The chosen site on esterase YqiA from Shewanellaceae posed a problem of mixed chemistry. A helix, a strand and the loop between them presented hydrophobic side chains among histidines, positive charges and exposed backbone. A binder had to cover the greasy parts while offering partners to the polar groups from which it displaced water. All structures and binding effects described here were computed, and none was measured.

Target sequence: MLLYIHGFNSSPQSDKARVTAEYLRTHYPQLAFFQPQLPSSPIAAIALLEEICVEAIAEGESLAFIGSSLGGYYSSYLAERFGGLAVLVNPAIKPFELFEQFVGPQYNPYTDEHYHLSINDKADIAKYDTKVINHPERFLVLLQTGDEVLDYRQALHKYHHCALYCQPGGDHSFVGYQQHLTKICQFLKLD

Starting minibinder: RLRLKILSIRYHPESDAVTIDFEDPFLIILRSDDGFTVLEFDDDDDSPYEVEVKTAEEILKLIE

This is the structural model for those sequences.
């Protein structure tokens, strides 16, 4: 099973999520592919993701992940806990440090949800920090140095023992993401 | 400046990047438009010392 994990205030309807689904439908039509809409609460989001992983393992399925931004942060936690291979796209490293600037009213433009992000959400998300990568062979990390939201150098530090694709320029959305889907699927061994 | 022993050198072919490991610090060397971006990290600090250099010879001087 391949799980696509979207980022903060995002959706399976995002451009990266949609081009991923299109590529997999065309090239891997028999692949079990899941891209859930995450709840806005970090506790609820990770509980949903954990339930999906536990259910897949109970059915004897292998796990694979593609995580974008905050979804990359979650993917590292899940891959370290449950096993499987993960591709991280401009991953968040310490999102709990960023959450302070987002405390207050929030809006998800994909779901039209208005919600409140609290200081407790910062503490909740910090619980899933994979401070040490024990299985670096599980990860391929895709970075663009022009990322205006996240400091790519934090990702270089955390994942320097993993497979890295660090491209000069680009941005947080990962300019040209579609061009990498062949190599993403090769790393994930989707055959 | 103490000479640091190189413990390993890793090439990342998809990035055309090099990681050089020492006992504590490590370097990541990236291509830039006019040369190389050199990032020096301590193991416990994700804020690197960063410098732009134009030639491989300049990188060798940073290591010495």
């Amino acid at each position: 099973m391949l799980l696509y994990i979207h980022g903060f205030n995002s959706s399976p309807q995002s451009d990266k999520a949609r081009v991923t689904a299109e590529y997999l439908r065309t090239h891997y039509p028999q692949l079990a592919f899941f891209q859930p809409q995450l709840p806005s609460s970090p506790i609820a989001a990770i509980a949903l993701l954990e339930e999906i992983c536990v259910e897949a393992i109970a059915e004897g399925e292998s796990l694979a992940f593609i995580g974008s931004s905050l979804g990359g942060y979650y993917s590292s936690y899940l891959a370290e806990r449950f096993g499987g291979l993960a591709v991280l796209v401009n991953p968040a490293i310490k999102p709990f440090e960023l959450f302070e600037q987002f405390v207050g009213p929030q809006y998800n433009p994909y779901t039209d949800e208005h919600y409140h992000l609290s200081i407790n959400d910062k503490a909740d998300i910090a619980k899933y920090d994979t401070k040490v990568i024990n299985h670096p062979e599980r990860f391929l990390v895709l970075l663009q140095t022009g990322d205006e939201v996240l400091d790519y150098r934090q990702a270089l530090h955390k994942y320097h023992h993993c497979a890295l694709y660090c491209q000069p320029g680009g941005d947080h959305s990962f300019v040209g993401y579609q061009q990498h889907l062949t190599k993403i699927c090769q790393f994930l061994k989707l055959d | 400046r103490l000479r640091l022993k190189i413990l390993s050198i890793r090439y990342h072919p998809e990035s055309d990047a090099v990681t050089i490991d020492f006992e504590d610090p490590f370097l990541i060397i990236l291509r830039s438009d006019d040369g190389f971006t050199v990032l020096e990290f301590d193991d416990d600090d994700d804020s690197p010392y960063e410098v732009e250099v134009k030639t491989a010879e300049e990188i060798l001087k940073l290591i010495e």

The binder had 64 residues, and every higher-numbered residue named below belongs to the target. Each round was compared with the incumbent, the best design up to then.

## Round 1: F26M and L39K

Predicted affinity fell sharply with F26M and L39K. The binder's F26 had rested against H157 and H160, and L39 against R153, but the variant could not be placed reliably. Losing an aromatic face and bringing lysine near arginine were both plausible causes.

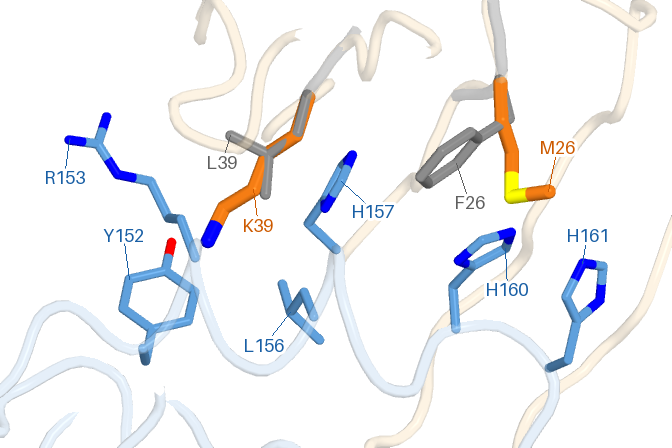
F26M and L39K near target R153, H157 and H160, overlaid on the earlier pose, with old side chains gray, new ones orange and target residues blue. These views use one predicted model apiece and draw its polar contacts as dashes; the text counts only contacts that most of the models share.

## Round 2: E14F and L30P

Under E14F and L30P, modelled binding weakened greatly. E14 had formed a salt bridge with K183 and lain against Y165, while L30 had touched C166. No dependable pose emerged. Phenylalanine could not pair with a charge, and proline may have distorted the binder's third strand.

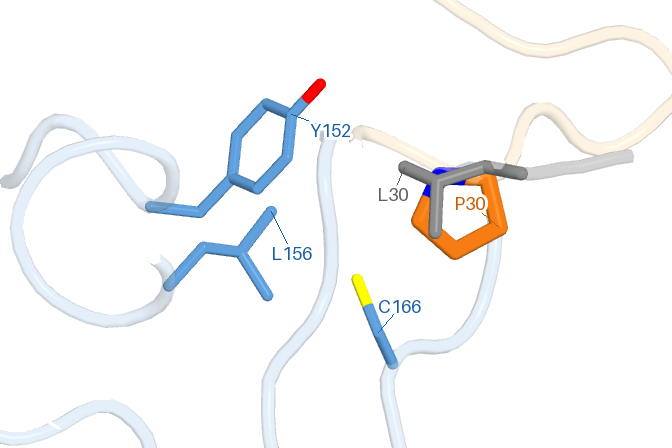
L30P near target Y152, L156 and C166, overlaid on the earlier pose.

## Round 3: F41L and P48A

F41L and P48A left predicted affinity far below the incumbent's. F41 had spanned R153, L156 and H157, and P48 had also leaned on R153. The new pose was uncertain, but both swaps shrank side chains, probably leaving the target helix poorly covered.

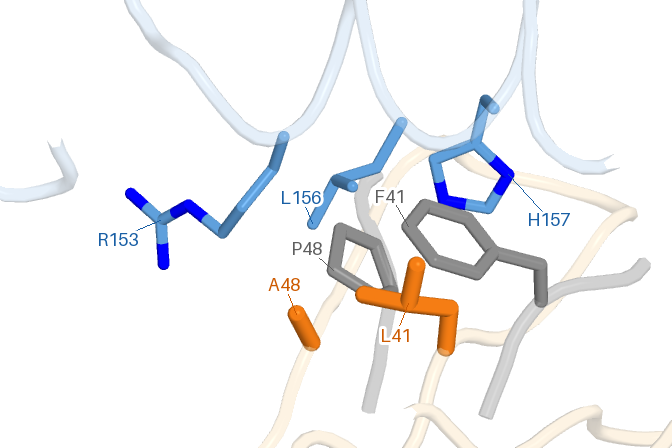
F41L and P48A with target R153, L156 and H157.

## Round 4: H12F and D21E

For this binder, H12F with D21E severely hindered computed binding. H12 had only grazed H160, C162 and L164, and D21 had grazed H160 and H161. Such faint contacts did not explain why the variant found no convincing pose.

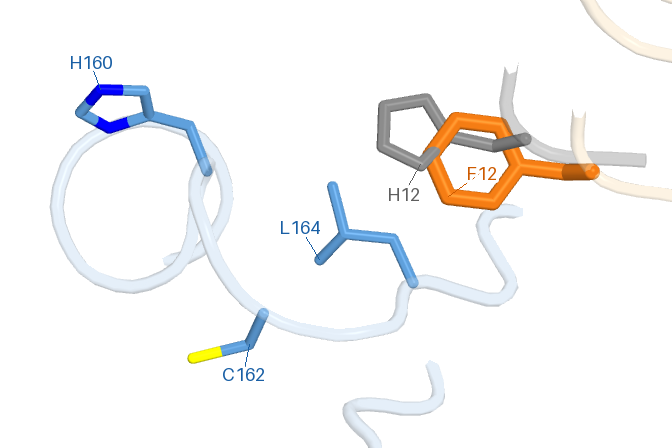
H12F near target H160, C162 and L164, overlaid on the earlier pose.

## Round 5: T19V and E64Q

The predicted verdict on T19V and E64Q was stabilizing, and both entered the incumbent. Neither original residue had held a lasting contact. V19 now brushed H160, and Q64 remained unengaged. Elsewhere, R10 gained a hydrogen bond to H160, while E14 lost its packing against Y165 and K183, and F41 its contact with L156. The benefit may have been indirect and could not be assigned to either swap.

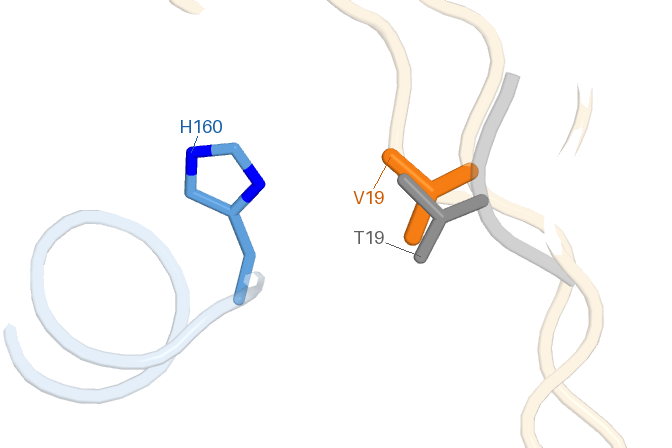
T19V beside target H160.

## Round 6: R10K and S15P

With R10K and S15P in place, the binder was predicted to underperform the incumbent badly. R10 had hydrogen-bonded to H160, including its backbone, whereas lysine bonded to the backbone of H161. Proline sat against Y165 and C166 but lost serine's hydrogen bonds to the backbone of L164 and C166. Having neither hydroxyl nor amide hydrogen, it probably suited this strand edge poorly.

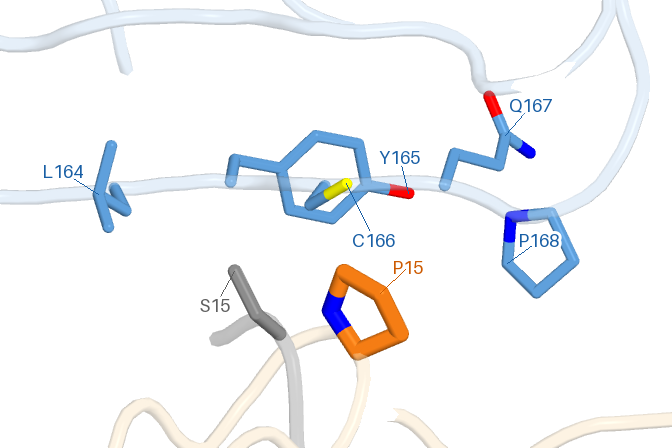
S15P along target L164, Y165 and C166.

## Round 7: D45Q

Predicted affinity dropped steeply with D45Q. The binder's D45 had scarcely reached H157, and glutamine held no contact. However, the backbones of D42 and D43 lost their hydrogen bonds to H157, and D46 left Q154. The aspartate may have helped shape this acidic loop.

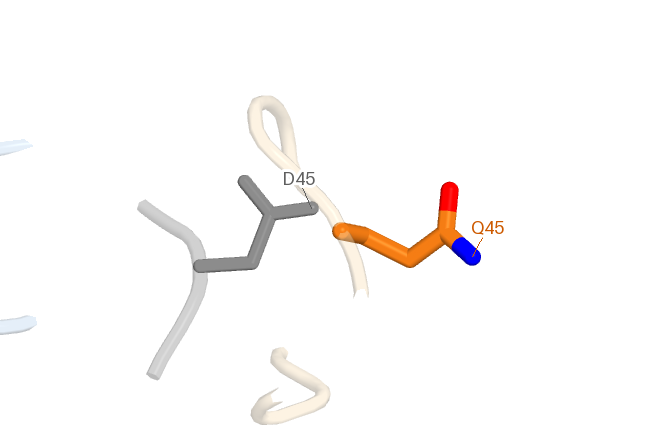
D45Q, with the old binder overlaid on the new pose and no target residue close enough to draw.

## Round 8: D46E

With D46E, modelled binding went down substantially. Glutamate kept aspartate's salt bridge to K94 and its contacts with Q154 and H157, but its extra methylene brought the negative charge near E97. Repulsion was a likely cost, and R10 also lost a hydrogen bond to H160.

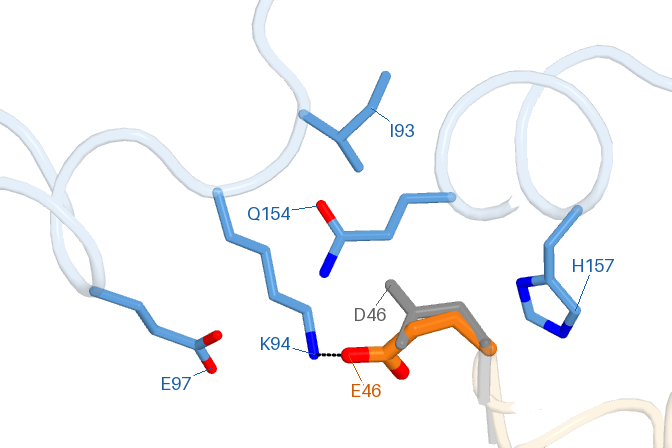
D46E among target K94, E97, Q154 and H157.

## Round 9: R10N and E14I

R10N and E14I greatly diminished predicted affinity relative to the incumbent. Asparagine, much shorter than arginine, lost the hydrogen bonds to H160. Isoleucine met Y165 but gave up the salt bridge to K183, and L30 slipped off Y152. The added hydrophobic contact apparently could not repay these losses.

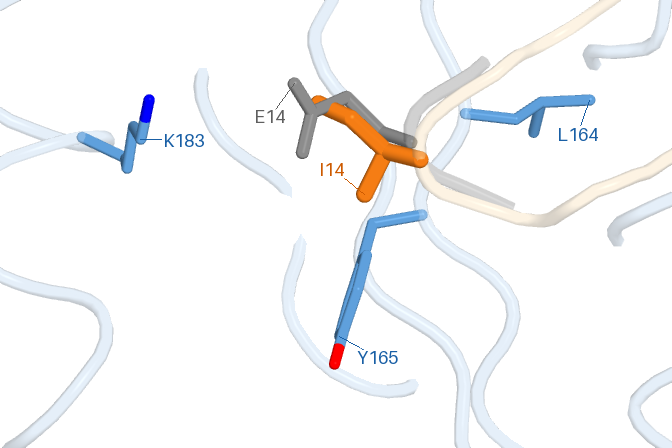
E14I with target L164, Y165 and K183.

## Round 10: H12F

H12F alone helped computed binding and was carried forward. In the incumbent, H12 had hydrogen-bonded to the backbone of H160 and touched L164. Phenylalanine gave up that bond but covered both A163 and L164, a nonpolar patch that probably suited it better. R10 traded a bond to H160 for contact with H161 and a bond to its backbone, E14 regained Y165, and S15 lost its bond to L164. The setback in round 4 therefore seemed to involve D21E or the earlier background.

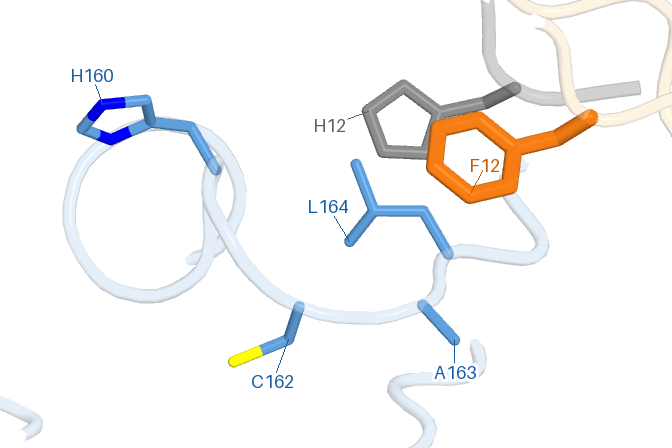
H12F with target H160, C162, A163 and L164.

## Round 11: P13N and K61E

P13N and K61E were together predicted to destabilize binding. Neither position, one in a binder loop and the other in its helix, engaged the target before or after. R10 lost its bond to the backbone of H161, suggesting an indirect effect.

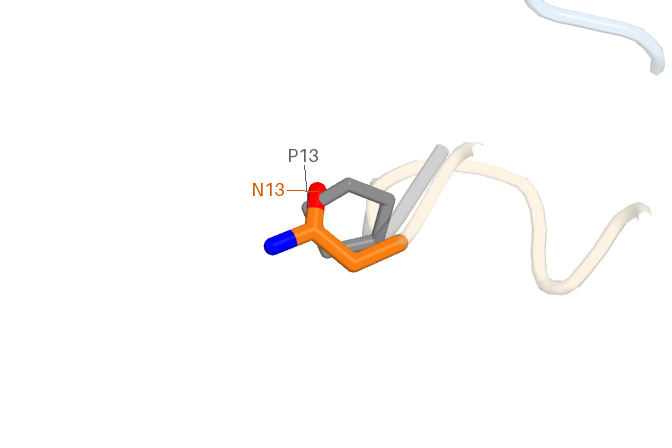
P13N, with no target residue close enough to draw.

## Round 12: P13N

Carrying only P13N, the binder again underperformed the incumbent in the prediction. Position 13 still made no contact, but S15 lost its bond to the backbone of C166. Proline's restricted backbone may have held the neighboring contact residues in position.

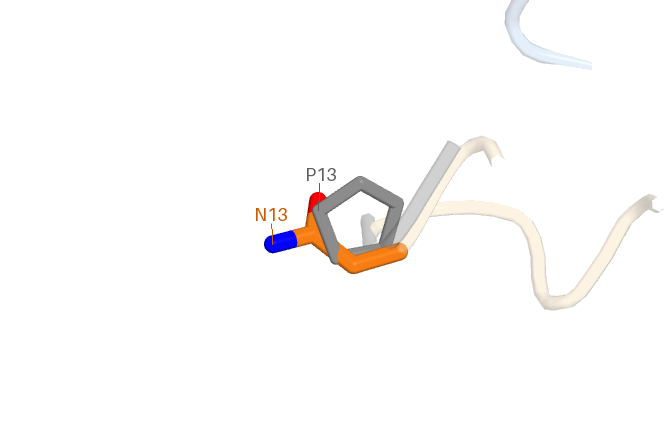
P13N, with no target residue within drawing range.

## Round 13: P13N and D43Y

Predicted affinity went down with P13N and D43Y. Y43 preserved aspartate's backbone hydrogen bond to H157, while N13 stayed off the target. The bonds from R10 to H161 and from S15 to C166 both disappeared, echoing the earlier P13N variants.

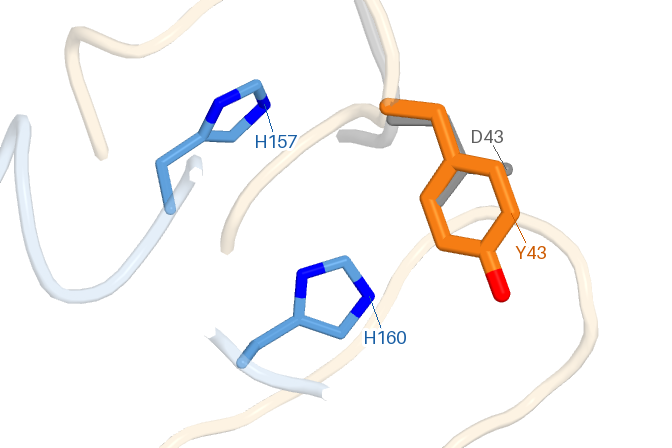
D43Y beside target H157 and H160.

## Round 14: D43Y

With D43Y alone, modelled binding stayed about level, and the incumbent stood. The bond to H157 came from the binder's backbone, which probably explained the tolerance for so different a side chain. This pointed to P13N as the liability in round 13.

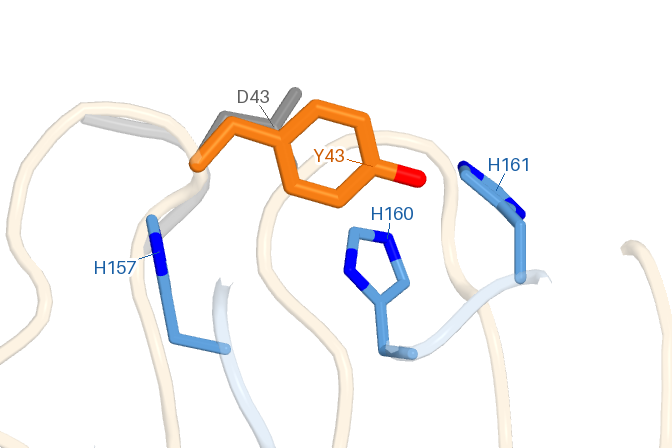
D43Y with target H157, H160 and H161.

## Round 15: R10K

R10K left predicted affinity heavily diminished. Arginine had lain against H161 and bonded to the backbone of H160 and H161, whereas lysine only skimmed H161. S15 regained its bond to L164, to little avail. Since the charge was unchanged, arginine's reach and broad, hydrogen-bonding guanidinium group seemed to be what mattered.

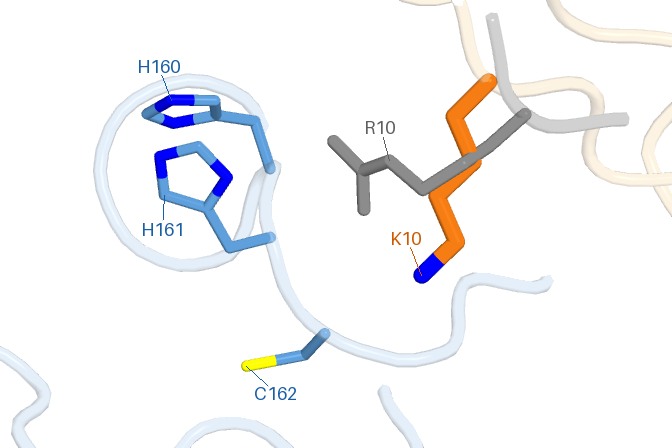
R10K beside target H160, H161 and C162.

## Round 16: D46K

For this binder, D46K strongly hindered computed binding. Lysine lost aspartate's contacts with K94, Q154 and H157. The loop rearranged, with D45 taking over the K94 salt bridge and D44 replacing D43 as a backbone partner of H157. With round 8, this suggested that position 46 needed both negative charge and short reach.

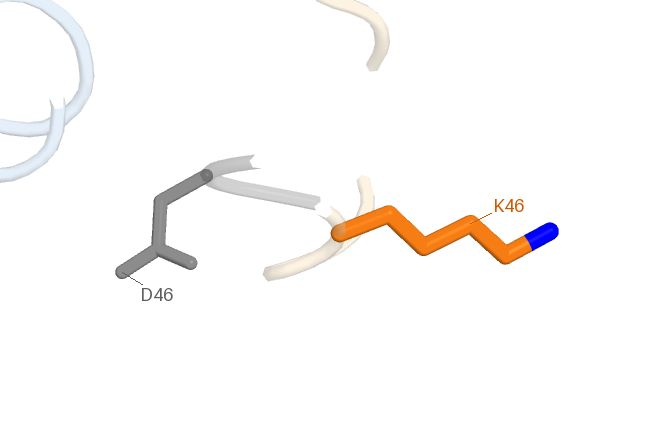
D46K, with the old binder overlaid on the new pose and no target residue close enough to draw.

## Round 17: V18A and F41Y

The predicted verdict on V18A and F41Y was stabilizing, and both were kept. Position 18 stayed clear of the target. Tyrosine retained phenylalanine's contacts with R153 and H157, lost that with L156, and added a hydrogen bond to the backbone of R153. Its hydroxyl offered a plausible explanation, although neither swap was tested alone.

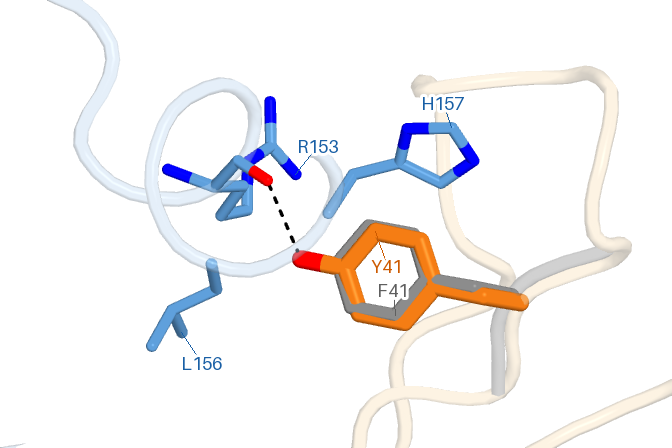
F41Y with target R153, L156 and H157.

## What the target wanted

The best design overall came from round 17 and combined H12F, V18A, T19V, F41Y and E64Q. It had a confidently modelled interface and was predicted to bind far better than the start.

Final sequence: RLRLKILSIRYFPESDAAVIDFEDPFLIILRSDDGFTVLEYDDDDDSPYEVEVKTAEEILKLIQ

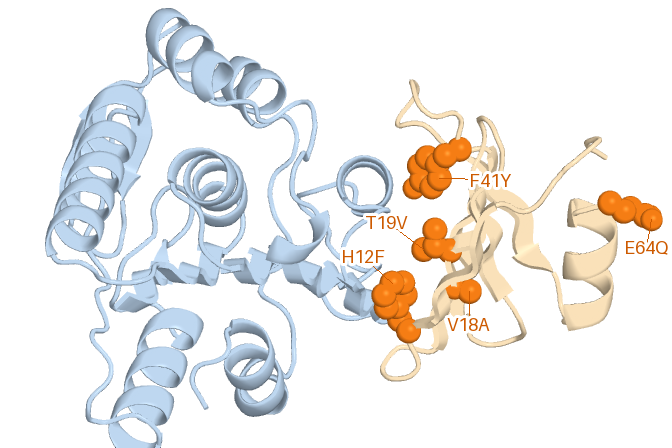
The final complex, with the target pale blue, the binder pale orange and side chains that differ from the start as orange spheres.

Along the target's loop and strand, the predictions favored arginine at binder position 10 for the backbone of H160 to C162, phenylalanine at 12 over A163 and L164, and proline at 13, probably for shape. On evidence from paired swaps only, they also favored glutamate at 14 opposite K183 and serine at 15 beside C166.

Across the target helix, the best model used hydrophobic F26, I28, L30, L39 and P48 as cover, Y41 for both packing and hydrogen bonding, and E50 to pair with R153, although none was tested singly. The binder's acidic loop offered backbone to H157 and fared best with aspartate at 45 and 46, while 43 tolerated tyrosine.

The predictions argued against shortening R10, loosening the loop at P13, and lengthening or reversing the charge of D46. Even swaps that preserved charge proved costly in the models where this site appeared to demand a particular geometry.